Biochemist: The target is a DUF411 domain-containing protein: MGWVNHLKDAGFTVNTTDVPSVTPIKTENGVPERVSSCHTATVDGYVIEGHVPAEDIKRMLNERPDITGIAVPGMPVGSPGMEGPNPQEFPVISFDDDGELAVYNVHKP

The starting antibody Fv, numbered sequentially along each chain, is: VH: QVQLVQSGAEVKKPGASVKVSCKASGYISLLDFVHWVRQAPGQGLEWMGYIFPLTDLTKYNEKFKGKATMTSDTSASTAYMELSSLRSDDTAVYYCARDHLLRPGMEYWGQGTTVTVSS VL: DIVMTQSPSTLSASVGDRVTITCKASQSVKKHLAWYQQKPGKAPKLLISDASKLQSGVPSRFSGSGSGTEFTLTISSLQPDDFATYFCQQYLSDPLTFGQGTKLEIK

Backbone model:
Amino acid sequence: MGWVNHLKDAGFTVNTTDVPSVTPIKTENGVPERVSSCHTATVDGYVIEGHVPAEDIKRMLNERPDITGIAVPGMPVGSPGMEGPNPQEFPVISFDDDGELAVYNVHKP
Amino acid sequence: QVQLVQSGAEVKKPGASVKVSCKASGYISLLDFVHWVRQAPGQGLEWMGYIFPLTDLTKYNEKFKGKATMTSDTSASTAYMELSSLRSDDTAVYYCARDHLLRPGMEYWGQGTTVTVSS
Amino acid sequence: DIVMTQSPSTLSASVGDRVTITCKASQSVKKHLAWYQQKPGKAPKLLISDASKLQSGVPSRFSGSGSGTEFTLTISSLQPDDFATYFCQQYLSDPLTFGQGTKLEIK
């Protein structure tokens, strides 16, 4: 899929697993419902939800913030792997163990 | 600020369906969620579900799966909820309400739409 | 589902009184708790979010406190305009759930 290729192009090694439902994985990893997306990944103990740009993942891994993970809610047009006409501005949202949300980055078309 | 105006009251027979609209005007954030909340006569508030118009992501309270269908038309700034196979216990006021992804808490409410189901 | 239980169900008080309404959650909702006011024939109005954050335009006599499973809404000096039904609501976990409501009657 396009997001996985985006990560590989940015230098990540990606292992994928197809499952009947991602809901147990989201629950186990503490993904808040309001930021959920099509897939959940982990890296170095951090959770990546949805089509998060590689630059934000690299920033997070460099800074090692006290958070659980980062997410792009849904599948907004213009996010990695969701390229298309009329790309949208989309946010990257951080979430912590208490379910507190914050803007981590904003990507403009 | 945001204003929510809902479609007018409806009287329906059992077995029919109804589609309630909720039009937003004013400053509308891309990160807003649209919730639907039911209040049966003399009863409390009951969350039915939400739609996130940015992504069309929907989440239904299990109690209303198969009963309610939520959609949105972003170009018209309007959310819709359709209730199917109406029964007398679907008689209620139906509210739309909006909150923000980062600031949960339904700050803006429509005026409510009364749906009456009687034979 | 997280059950929200309010007490008391009905509260009678006089203008100027300090009143407290309690909301208990069946499991921790952390700080993800809102309070709403509803007057007859009207839509609910958001008073407080994040357990204690007063919404813009809401009189400062309203305050909220608590975390985890127990929360309170306090009106420090009751006014005639405060006659209404009050609801708590958790938003930690779907389905979002409301308390059954507390009707505040002015003597």

Structural biologist: The structures and binding outcomes here are all predicted, not measured.

Biochemist: What does heavy-chain L102V do?

Structural biologist: Leu102, in CDR-H3, rests against the target's strand residues Ile93, Leu101, Ala102 and Val103. With valine, computed binding goes up, and this variant becomes the template for further mutations. Valine keeps the first three contacts, and its compact, beta-branched shape may fit this hydrophobic patch better.

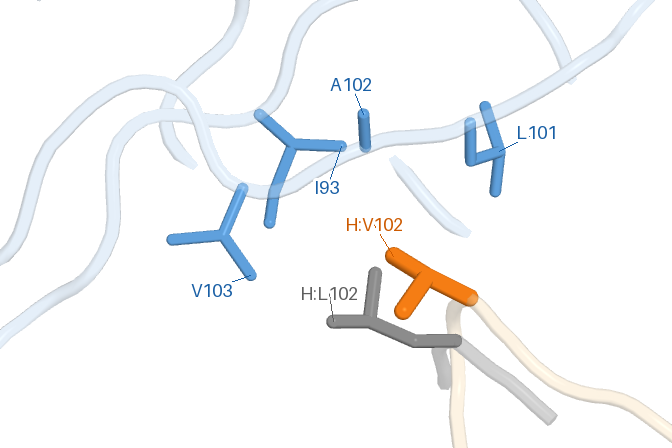
Heavy-chain L102V, with the old side chain gray, the new one orange, and target Ile93, Leu101, Ala102 and Val103 blue. In every panel, a dashed line is a polar contact in that particular model; the text counts only contacts that most of the models share.

Biochemist: And heavy-chain V102I?

Structural biologist: Valine touches target Ile93, Leu101 and Ala102. Computed binding stays about level, so valine remains. Isoleucine reaches target Val103 but gives up Ile93, apparently an even trade between two beta-branched residues.

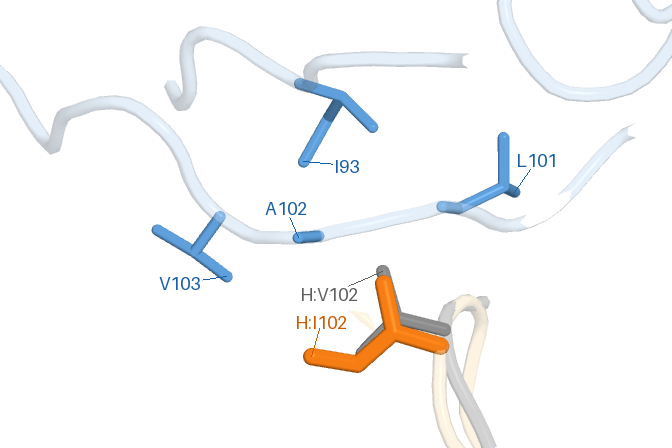
Heavy-chain V102I beside target Ile93, Leu101, Ala102 and Val103.

Biochemist: What about heavy-chain L30K?

Structural biologist: This CDR-H1 leucine lies against target Glu89. The predicted effect is positive, and the mutation joins the template. Lysine forms a salt bridge with Glu89, which probably outweighs having target Lys108 nearby. Other contacts rearrange too: heavy-chain Phe52 replaces Leu54 against target Pro91, and heavy-chain Leu101 stops leaning on target Arg34.

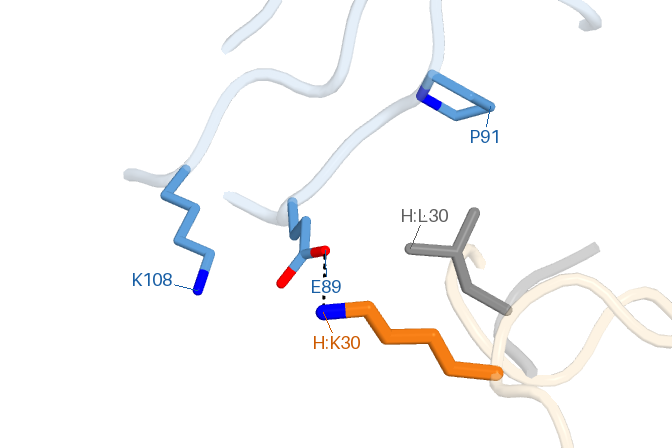
Heavy-chain L30K with target Glu89, Pro91 and Lys108.

Biochemist: How does heavy-chain L101D fare?

Structural biologist: This CDR-H3 leucine contacts target Ile93, while its backbone hydrogen-bonds to target Arg34. Computed binding goes down sharply, and leucine stays. The variant has no reliably predicted placement, so its contacts are unknown. A likely cost is stripping water from a carboxylate beside a nonpolar surface.

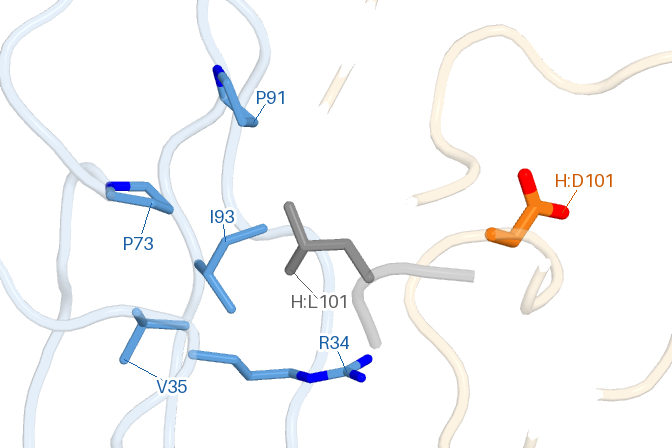
Heavy-chain L101D laid onto the template's pose, with target Arg34, Val35, Pro73, Pro91 and Ile93.

Biochemist: What happens with heavy-chain F33L?

Structural biologist: Phe33, in CDR-H1, sits against target Arg34. Computed binding goes up, so the template takes Leu33. Leucine holds the same contact, and heavy-chain Leu101 settles back against Arg34, although heavy-chain Lys59 loses its salt bridge to target Glu33. The smaller side chain may give the arginine room to nestle between the loops.

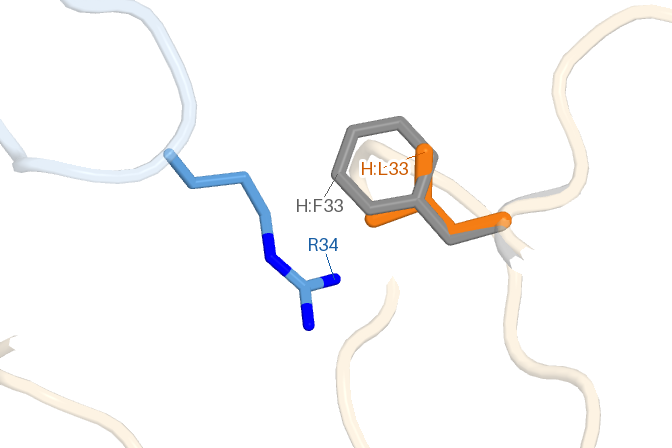
Heavy-chain F33L next to target Arg34.

Biochemist: And heavy-chain D99Y?

Structural biologist: Asp99, in CDR-H3, makes a salt bridge with target Arg34. The predicted effect is strongly negative, and aspartate is retained. Tyrosine only grazes the arginine, and the antibody shifts, picking up other contacts but breaking the bridge from heavy-chain Lys30 to target Glu89. This suggests that the Asp99 charge pair anchors the whole arrangement.

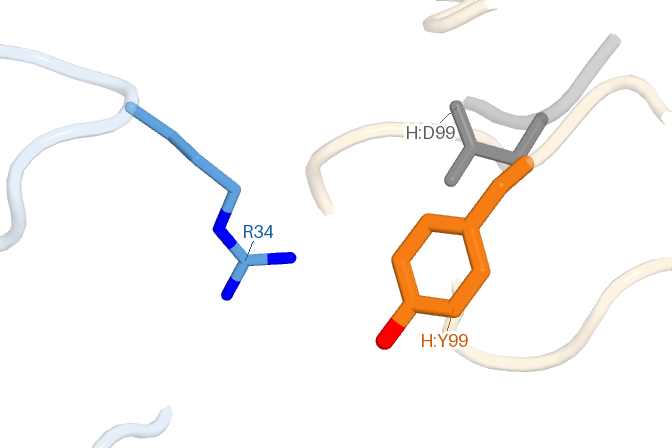
Heavy-chain D99Y with target Arg34.

Biochemist: What does heavy-chain L101R do?

Structural biologist: The leucine now touches target Arg34 and Ile93 and still has its backbone hydrogen bond. Computed binding goes down steeply, leaving the template unchanged. No dependable binding geometry emerges. Since both charges are so costly here, the position probably needs a nonpolar side chain.

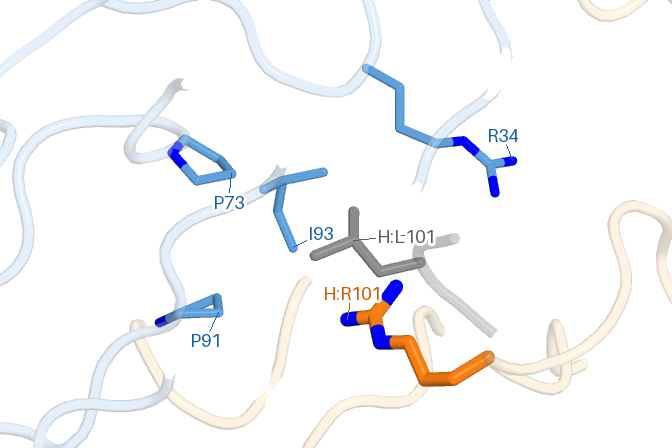
Heavy-chain L101R laid onto the template's pose, with target Arg34, Pro73, Pro91 and Ile93.

Biochemist: How about heavy-chain V102E?

Structural biologist: In the current template, valine covers target Ile93, Leu101, Ala102 and Val103. The predicted effect is negative, so valine stays. Glutamate touches Ala102 and Val103 and hydrogen-bonds to the Val103 backbone, but leaves the other two. That bond seemingly cannot repay the lost hydrophobic contact.

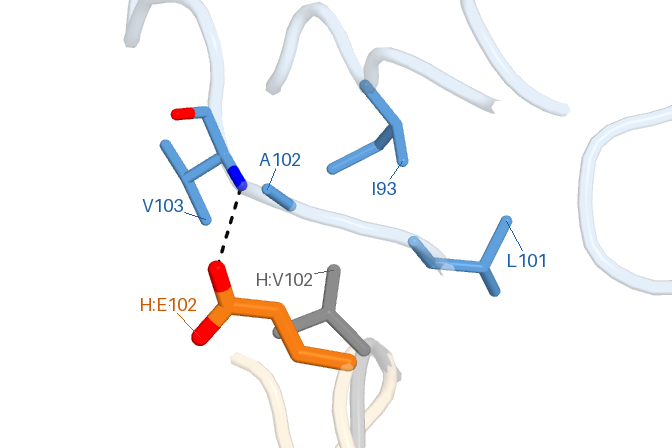
Heavy-chain V102E beside target Ile93, Leu101, Ala102 and Val103.

Biochemist: What comes of heavy-chain L33D?

Structural biologist: Leu33 rests on target Arg34. Computed binding goes down by a wide margin, and leucine is kept. Aspartate does form a salt bridge with Arg34, but heavy-chain His100 and Thr55 lose their backbone hydrogen bonds to target Arg34 and Gln88, respectively. With heavy-chain Asp99 already pairing with the arginine, a second acid may crowd in charge where nonpolar cover serves better.

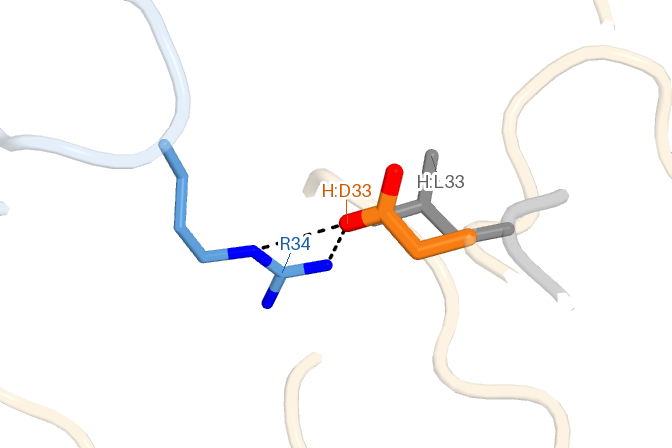
Heavy-chain L33D next to target Arg34.

Biochemist: And heavy-chain T55I?

Structural biologist: Thr55, in CDR-H2, meets target Pro76 and Phe90 and makes that backbone bond to Gln88. The predicted effect is about neutral, so threonine remains. Isoleucine preserves these contacts and adds target Pro73, while heavy-chain Asp56 gains a hydrogen bond to Gln88. The contacts do not explain why these additions bring no benefit.

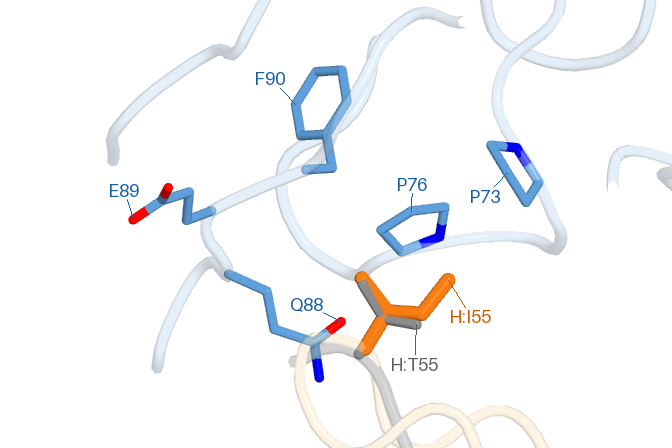
Heavy-chain T55I among target Pro73, Pro76, Gln88, Glu89 and Phe90.

Biochemist: What about heavy-chain R103Y?

Structural biologist: This CDR-H3 arginine only brushes target Arg34. Computed binding hardly moves, and the template stands. Tyrosine makes just as little contact, which probably accounts for the tolerance.

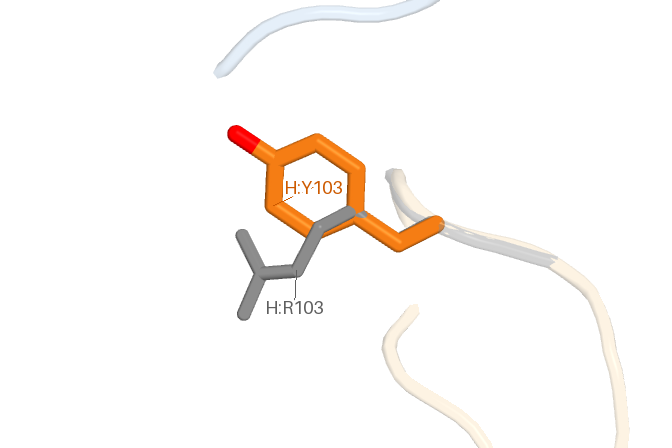
Heavy-chain R103Y, with no target residue near enough to be drawn.

Biochemist: How does heavy-chain K59S turn out?

Structural biologist: Lys59, in CDR-H2, hydrogen-bonds to target Ser36 and the backbone of target Glu33. With serine, computed binding goes down, so lysine stays. Serine makes no lasting target contact, presumably being too short to reach that loop, and the bond from heavy-chain Thr55 to target Gln88 also disappears.

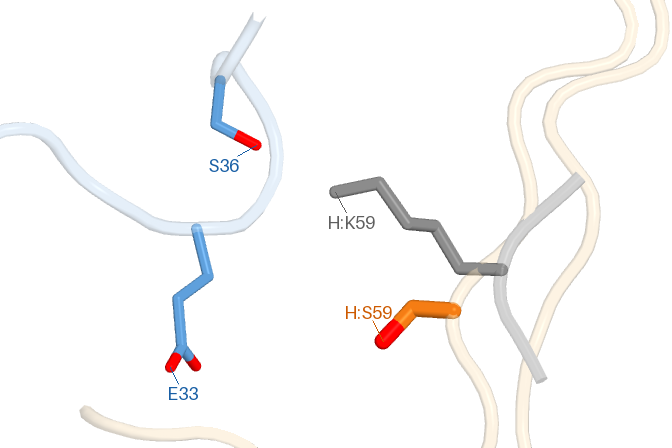
Heavy-chain K59S with target Glu33 and Ser36.

Biochemist: What does light-chain K30N do?

Structural biologist: This CDR-L1 lysine hydrogen-bonds to the backbone of target Asp97 and lies along Asp98. The predicted effect is roughly neutral, and the mutation is not adopted. Asparagine scarcely reaches Asp98, suggesting that the lysine's contacts contribute little.

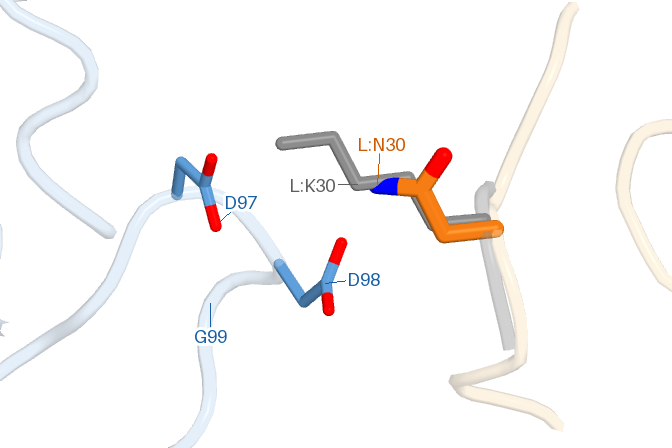
Light-chain K30N near target Asp97, Asp98 and Gly99.

Biochemist: And heavy-chain D56L?

Structural biologist: Asp56, in CDR-H2, has only glancing contact with target Gln88. Computed binding is essentially unchanged, so aspartate remains. Leucine is equally detached, and this side chain appears to be peripheral.

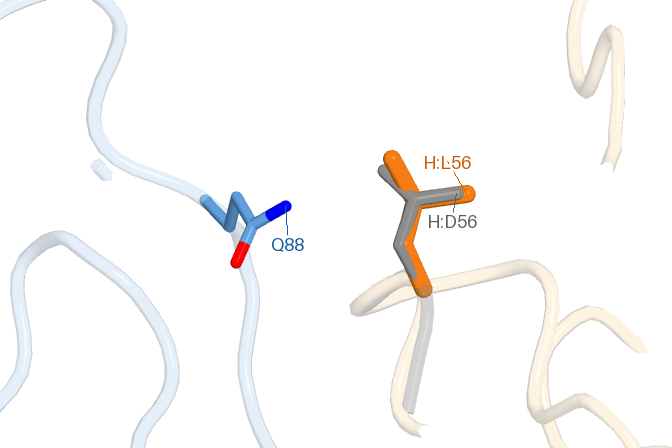
Heavy-chain D56L near target Gln88.

Biochemist: What happens with light-chain K30R?

Structural biologist: The lysine contacts target Asp98 and the Asp97 backbone, as before. Computed binding holds about steady, and the template keeps lysine. Arginine retains both contacts and adds a salt bridge to Asp98, whose value may be offset by competition from water.

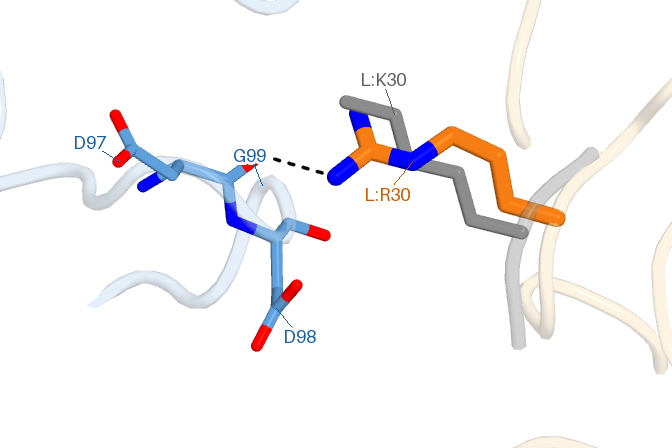
Light-chain K30R beside target Asp97, Asp98 and Gly99.

Biochemist: And heavy-chain K30R?

Structural biologist: This lysine pairs with target Glu89, close to target Lys108. The predicted effect is near neutral, so lysine stays. Arginine keeps the salt bridge without the close approach to Lys108, implying that the bridge matters more than the neighboring positive charge.

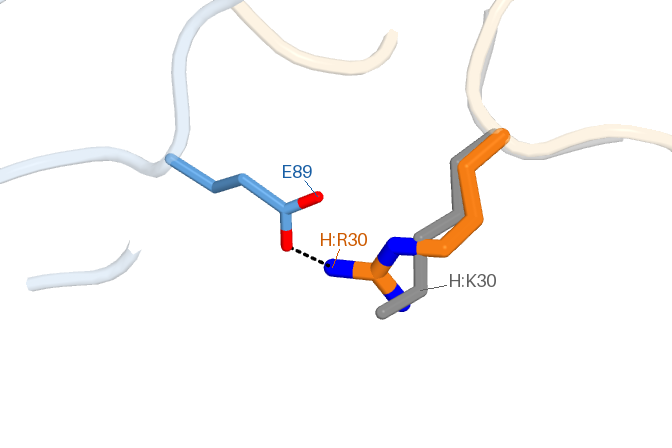
Heavy-chain K30R with target Glu89.

Biochemist: Which design comes out best overall?

Structural biologist: The variant with heavy-chain L30K/F33L/L102V. Its computed binding is far above that of the starting antibody, and its interface is confidently predicted. Its sequence is: VH: QVQLVQSGAEVKKPGASVKVSCKASGYISKLDLVHWVRQAPGQGLEWMGYIFPLTDLTKYNEKFKGKATMTSDTSASTAYMELSSLRSDDTAVYYCARDHLVRPGMEYWGQGTTVTVSS VL: DIVMTQSPSTLSASVGDRVTITCKASQSVKKHLAWYQQKPGKAPKLLISDASKLQSGVPSRFSGSGSGTEFTLTISSLQPDDFATYFCQQYLSDPLTFGQGTKLEIK

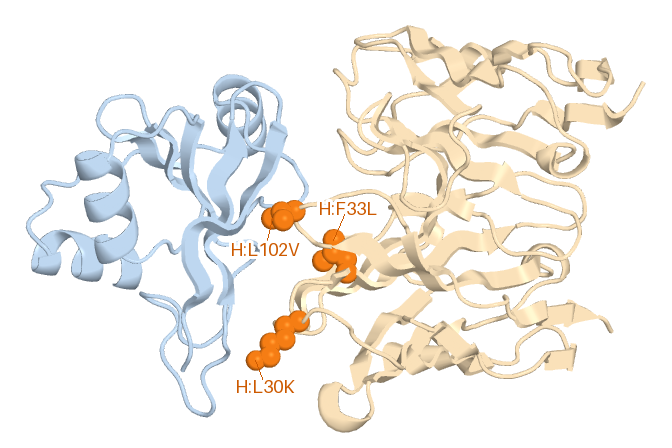
The whole final complex, with the target pale blue, the antibody pale orange and the heavy-chain L30K/F33L/L102V side chains as orange spheres.

Biochemist: So what does this target want from a binder?

Structural biologist: The predictions favor surrounding target Arg34 with one acid, heavy-chain Asp99, and nonpolar side chains at heavy-chain positions 33 and 101. Leucine suits both, and does better than phenylalanine at 33. The target's strand patch of Ile93, Leu101, Ala102 and Val103 favors valine or isoleucine at heavy-chain 102. Around this core, long basic side chains are preferred: lysine or arginine at heavy-chain 30 for target Glu89, and lysine at heavy-chain 59 for target Glu33 and Ser36. Heavy-chain 55, 56 and 103 and light-chain 30 tolerate the mutations tried, with no clear gain.

The predictions argue against a charge at heavy-chain 101, an acid at 33 or 102, trading Asp99 for a bulky aromatic, or shortening Lys59. An extra salt bridge or hydrogen bond does not by itself raise computed binding, especially when it replaces a hydrophobic contact.